Designing a minibinder for an Acinetobacter AraC/XylS-type protein

The binder covers a mostly helical surface of its target, where methionines and aromatic rings lie beside charged and polar side chains. The target is an HTH araC/xylS-type domain-containing protein from Acinetobacter, possibly just one domain of it.

Target sequence: MDFIELRLDYLHQHPADQSSLQQLAERVNLTERTLARYSQKELGMSLHEWRQRLKVMQAMSLLNAAHSVESIAFDLGYANASAFINMFKRWMGSTPDQFRKRYTVNE

Starting binder, 85 residues: SKYSAREIVDIIESYLLTPGPSEEAKRELRELIFSVLPESEREEVLRKARKLARKLKKSKSPEEKRRIIDEMLMLGVYIFVAAMQ

A model of the two together, with the target as the first chain:
């Protein structure tokens, strides 16, 4: 089993997972150093950076389901709503509330 | 539409955000694209998704891989937004 595929399946099913690199490495029977090296080789970025992109997609799904911005931030493992809002705006160009108003509430 | 928002994200992530997607993931993404995008865009968007997947598999540069993954994310966002309209 490709370790990237294992990582995607797990994180896909556990969006709030805040596992350290050590815990993730143990899950796939690798050292932290080896997992970090594979991440750079396969993704060109750290697992943390990659998880951030995954969270963008997951946030859009949750926003469509009428969850509060605070609840979404918690579900995705952010310390507070502001941290989530800043991440979302950086990637999407709008706040989560602006995105929801434009694309989800009316239809 | 015929898809929930969670189903759409699952399909997109399984193909665009997974190196070496399964044959099922390929089939599901094609069906999604053809279900939610205008006829004039379907083949072009599918071709772009396939091209990005091939480039990621063949890339040896971390900088290029990062750029490709970011393009894949933006393509996924495009498909999701189209599906919600």

The binder's helix 1 lies against target His12, Met57 and Ser61, while its helix 4 runs from target Lys41, past Arg53 and Trp91, to Tyr103. All structures and binding outcomes here are computed, and none has been measured. Each mutant is made from and compared with the reference, the best design so far.

1. Does isoleucine 8 to methionine weaken the interaction with the target? No, the predicted interaction tightens, and this mutant becomes the reference. Neither side chain makes steady target contact from this helix 1 position, but binder Leu17 gains a backbone hydrogen bond to target Trp50. The flexible methionine may act indirectly, by changing how the helix settles.

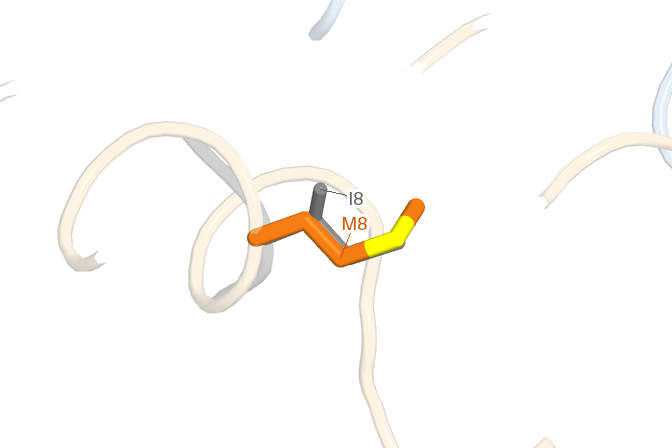
Isoleucine 8 to methionine, with the old side chain gray and the new one orange; target residues, blue in close-ups, are too distant to appear. In every panel, a dashed line is a polar contact in that particular model; the text counts only contacts that most of the models share.

2. Does the mutant with arginine 6 to lysine and threonine 18 to isoleucine outperform the reference? No, they are predicted to bind alike, so the reference stays. In helix 1, Lys6 keeps the backbone hydrogen bond to target Ser61. In the following loop, Ile18 reaches target His12, whereas threonine had no steady partner, but the added contact brings no evident benefit.

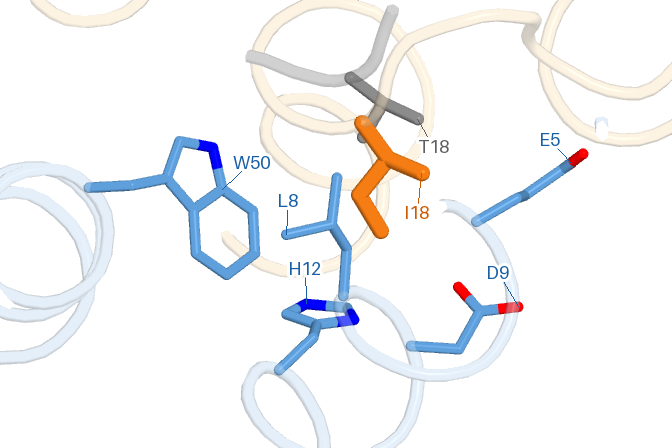
Threonine 18 to isoleucine, with target Glu5, Leu8, Asp9, His12 and Trp50.

3. Do lysine 26 to glutamate, lysine 55 to arginine and leucine 73 to phenylalanine improve binding, or are they a liability? They improve predicted binding, and all three are carried forward. Positions 26 and 55, in helices 2 and 3, have no lasting target contact before or after. In helix 4, Phe73 meets the same target residues as leucine: Arg53, Val56, Met57 and Trp91. Its larger ring may fill this mostly hydrophobic site better, though its effect is not isolated. Among other shifts, binder Leu17 moves its backbone hydrogen bond from target Trp50 to His12, and binder Arg66 gains a hydrogen bond to the backbone of target Gly44.

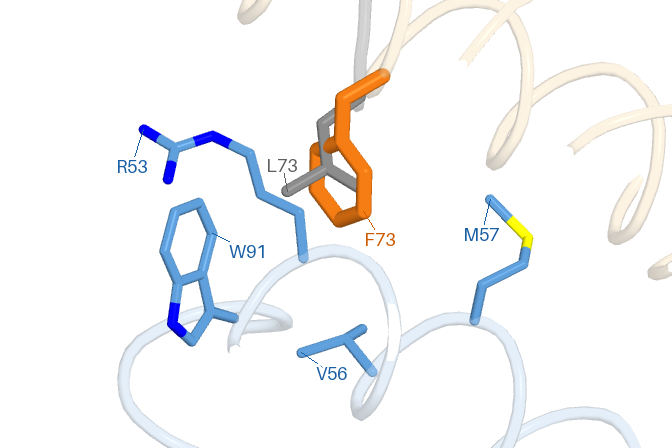
Leucine 73 to phenylalanine, with target Arg53, Val56, Met57 and Trp91.

4. After the mutation of valine 81 to isoleucine, does binding go down? No, predicted binding stays level, and valine is retained. Both residues rest on target Phe99 and Tyr103 from the end of helix 4, so the extra carbon seems to add little against these rings.

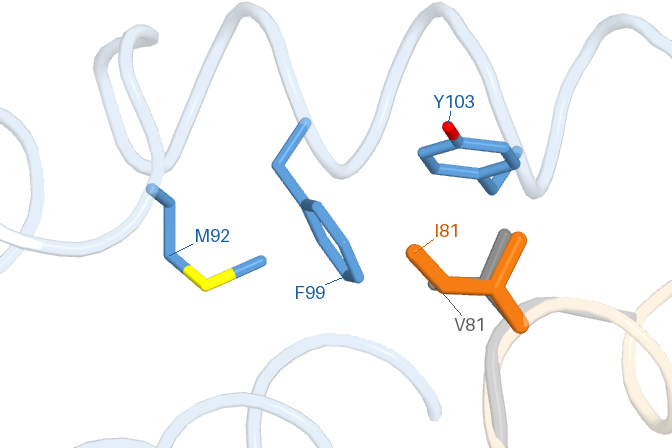
Valine 81 to isoleucine, with target Met92, Phe99 and Tyr103.

5. Are alanine 5 to glutamate, leucine 17 to isoleucine and phenylalanine 73 to proline likely to make the binder stickier? No, it is predicted to be far less sticky, and the mutant is dropped. In the reference, Ala5 touches target Ser61 and Asn64, Leu17 lies on target Leu54 and Met57, and Phe73 sits beside target Trp91. The mutant cannot be placed reliably, so its contacts are unknown. Proline is a plausible culprit, since it removes the ring and interrupts the backbone hydrogen bonding of helix 4, but either helix 1 mutation could contribute.

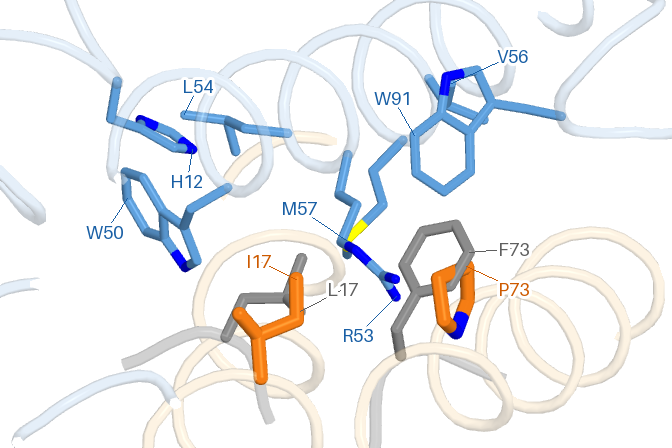
Leucine 17 to isoleucine and phenylalanine 73 to proline, with target residues including His12, Leu54, Met57 and Trp91.

6. Does glutamate 13 to alanine improve binding? No, it is roughly neutral in the prediction, and the reference stands. Glu13, in helix 1, leans on target Leu54 and hydrogen-bonds to target Gln58, whereas alanine only grazes target His12 and Leu54. The glutamate's hydrogen bond appears to be worth little, perhaps because water can satisfy the same groups.

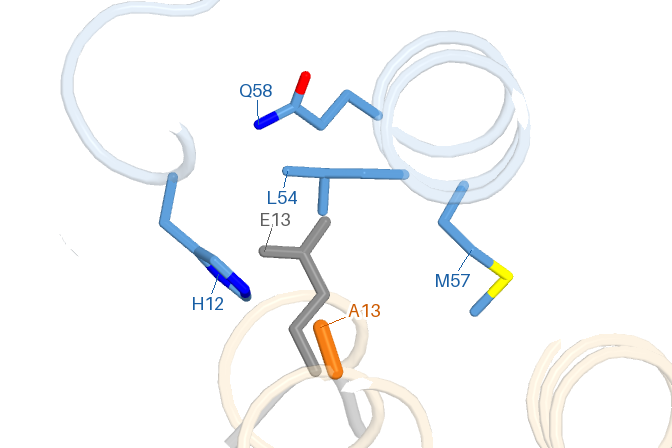
Glutamate 13 to alanine, with target His12, Leu54, Met57 and Gln58.

7. Does arginine 6 to lysine, on its own, weaken the interaction? No, the modelled interaction is essentially unaffected, and arginine stays. Lysine preserves both the positive charge and the backbone hydrogen bond to target Ser61. Binder Glu13 loses its bond to target Gln58, and binder Gln85 leaves target Tyr103, at no apparent cost.

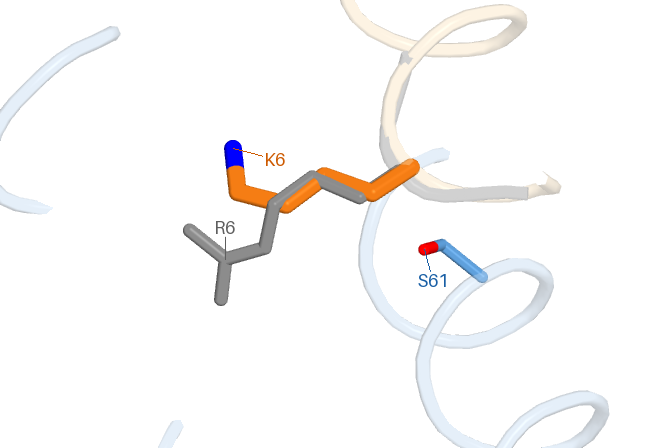
Arginine 6 to lysine, with target Ser61.

8. Does the isoleucine 33 to valine mutant outperform the reference? No, their computed binding is alike, so it is not kept. Neither residue engages the target steadily from helix 2. Binder Leu17 loses its contact with target Met57, which suggests that this contact is dispensable.

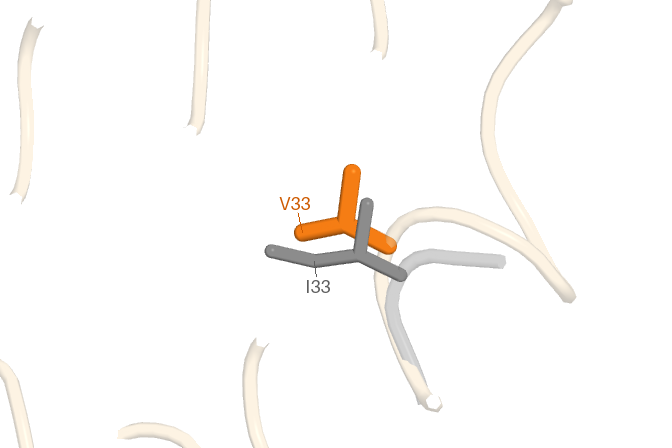
Isoleucine 33 to valine, with no target residue near enough to draw.

9. Does arginine 66 to histidine improve binding, or is it a liability? Neither; it is predicted to be neutral, and arginine remains. Arg66, in helix 4, forms a salt bridge with target Glu49 but sits near the like charge of target Arg53. Histidine gives up the bridge and hydrogen-bonds to that arginine, while keeping the contacts with target Gly44 and Met45. The new bond and reduced repulsion may offset the lost attraction.

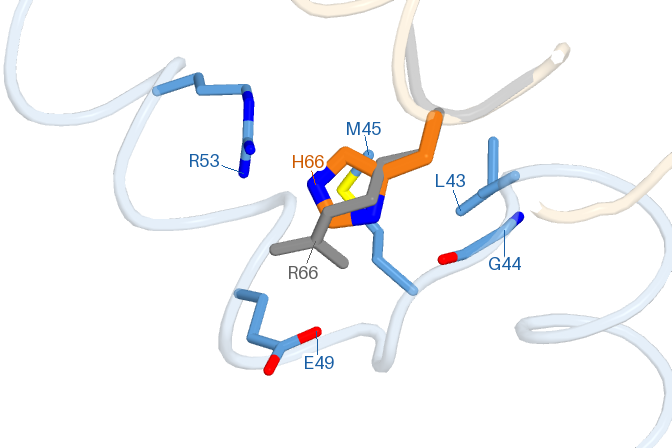
Arginine 66 to histidine, with target Leu43, Gly44, Met45, Glu49 and Arg53.

10. After the mutation of valine 81 to leucine, does binding fall? No, it is expected to stay level, and the reference is unchanged. Leucine lies against target Phe99 and Tyr103, as valine and isoleucine do. This aromatic patch seems to accept aliphatic side chains however they branch.

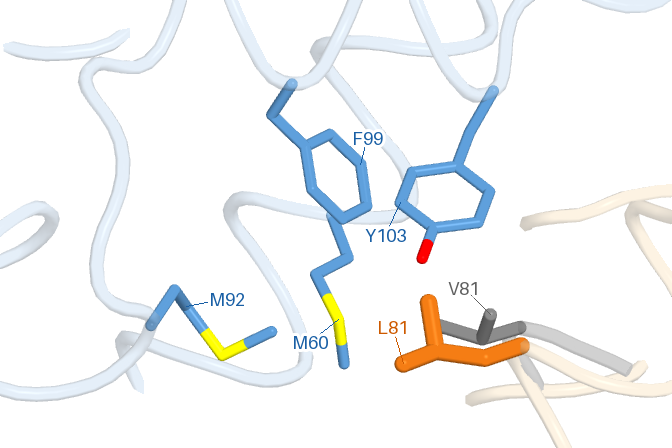
Valine 81 to leucine, with target Met60, Met92, Phe99 and Tyr103.

11. Are alanine 5 to asparagine and arginine 66 to aspartate likely to make the binder stickier? No, predicted binding is far weaker, and both are discarded. No trustworthy arrangement of the complex emerges, leaving only the old contacts as clues. Aspartate would put a short, negative side chain where arginine paired with target Glu49, and asparagine might crowd target Ser61 and Asn64. Both mutants that replace Ala5 fare badly, so position 66 cannot be assigned all the blame.

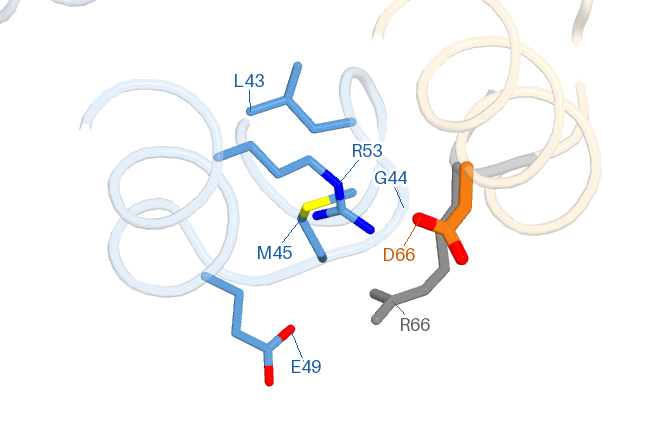
Arginine 66 to aspartate, with target Leu43, Gly44, Met45, Glu49 and Arg53.

12. Do glutamate 13 to valine and glutamine 85 to threonine improve binding? Yes, predicted binding improves, and this mutant becomes the reference. Val13 gives up the hydrogen bond to target Gln58 and nestles against target His12 and Leu54, a surface that may prefer a nonpolar partner. At the binder's tail, Thr85 touches target Tyr103 as glutamine did. Binder Asp10 gains a hydrogen bond to target His12, while binder Leu17 returns its backbone bond to target Trp50 and leaves target Leu54 and Met57. The gain cannot be pinned on either mutation alone.

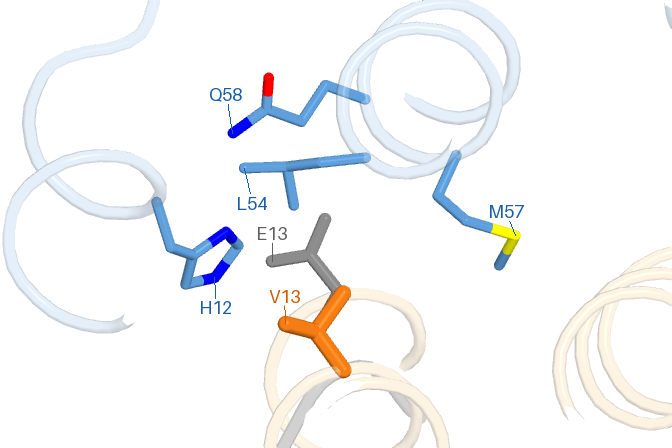
Glutamate 13 to valine, with target His12, Leu54, Met57 and Gln58.

13. Do isoleucine 33 to valine, lysine 51 to glutamate and tyrosine 78 to lysine weaken the interaction? No, the computed interaction is about the same, and none is adopted. These positions, in helices 2, 3 and 4, lack steady target contacts in either design. Elsewhere, binder Leu17 replaces binder Asp10 as the hydrogen-bond partner of target His12, and binder Thr18 reaches target Ile4. This edge of the interface seems to have several comparable arrangements.

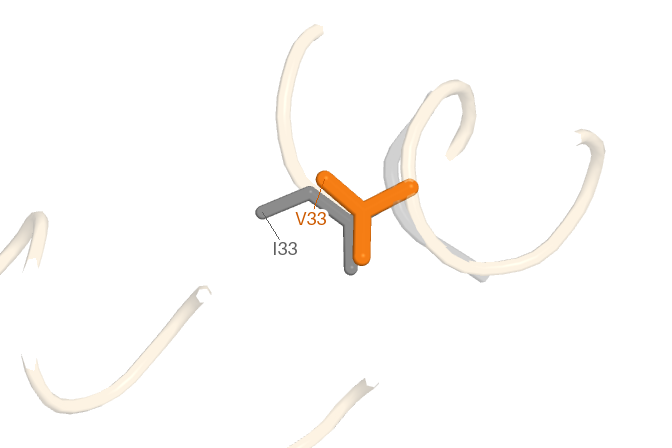
Isoleucine 33 to valine, with the target too far away to appear.

14. Does the mutant with valine 9 to threonine, lysine 65 to proline and phenylalanine 73 to leucine outperform the reference? No, it is predicted to underperform by a wide margin and is set aside. In helix 1, the more polar Thr9 keeps valine's contact with target Met57 but loses target Ser61, as does binder Arg6. Pro65 touches target Leu43 and Gly44 instead of Lys41 and Glu42, and may disturb helix 4. Leu73 meets the same partners as phenylalanine with less bulk. Any of the three could contribute to the loss.

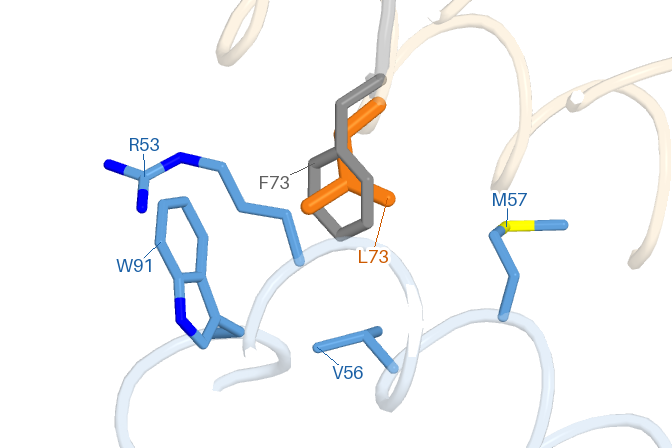
Phenylalanine 73 to leucine, with target Arg53, Val56, Met57 and Trp91.

15. Do valine 13 to glutamate and phenylalanine 73 to leucine improve binding, or are they a liability? They are a predicted liability, so the reference holds. Both restore starting residues. Glu13 hydrogen-bonds to target His12 and touches target Leu54 and Met57, and Leu73 keeps the ring's neighbours, so these contacts do not explain the decline. Poorer hydrophobic filling may be responsible, or the loss of binder Arg66's hydrogen bond to target Gly44. The result suggests that at least one of Val13 and Phe73 matters.

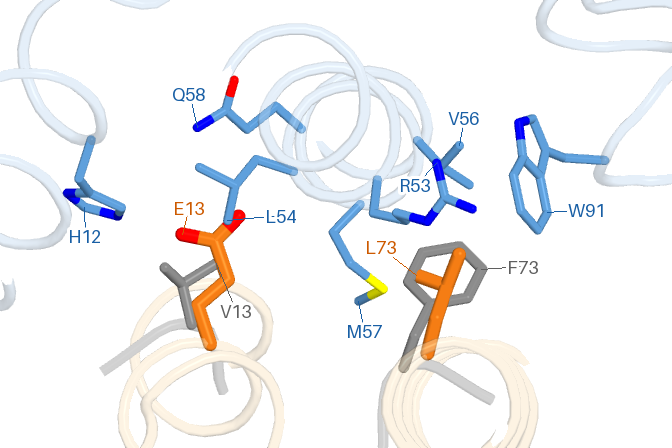
Phenylalanine 73 to leucine and valine 13 to glutamate, with target residues including His12, Leu54, Met57 and Trp91.

16. After valine 13 to isoleucine and phenylalanine 80 to valine, does binding go down? No, modelled binding stays level, and neither mutation is kept. Ile13 adds target Met57 and Gln58 to valine's contacts, while the smaller Val80, in helix 4, holds target Met60 but loses Ser61. A gain may cancel a loss, or both mutations may be neutral.

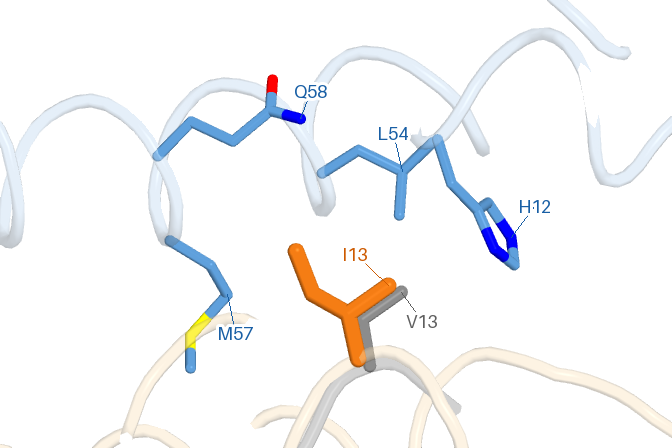
Valine 13 to isoleucine, with target His12, Leu54, Met57 and Gln58.

The best design is mutant 12, which is predicted to bind far better than the start. It differs from it by Met8, Val13, Glu26, Arg55, Phe73 and Thr85.

Final sequence: SKYSAREMVDIIVSYLLTPGPSEEAERELRELIFSVLPESEREEVLRKARKLARRLKKSKSPEEKRRIIDEMFMLGVYIFVAAMT

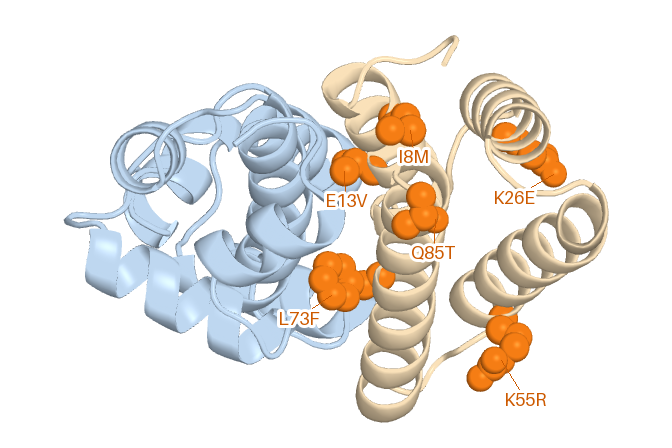
The final complex, with the target pale blue, the binder pale orange and the side chains that differ from the start as orange spheres.

The predictions favor a hydrophobic stripe along binder helix 4: Ile69 on target Leu43 and Met45, Phe73 between target Met57 and Trp91, Val77 and Phe80 on target Met60, and valine, isoleucine or leucine at 81 on target Phe99 and Tyr103. On helix 1, they favor nonpolar Val9 and Ile12 against target Met57, valine or perhaps isoleucine at 13 against target His12 and Leu54, and methionine at 8, whose benefit appears indirect. The support for Phe73 and Val13 comes only from combined mutations.

Beside the stripe, the favored design pairs binder Asp70 with target Arg53, and either arginine or histidine serves at binder position 66. The predictions argue against proline in helix 4, aspartate at 66, larger polar residues at 5 and threonine at 9, although each appears only alongside other mutations.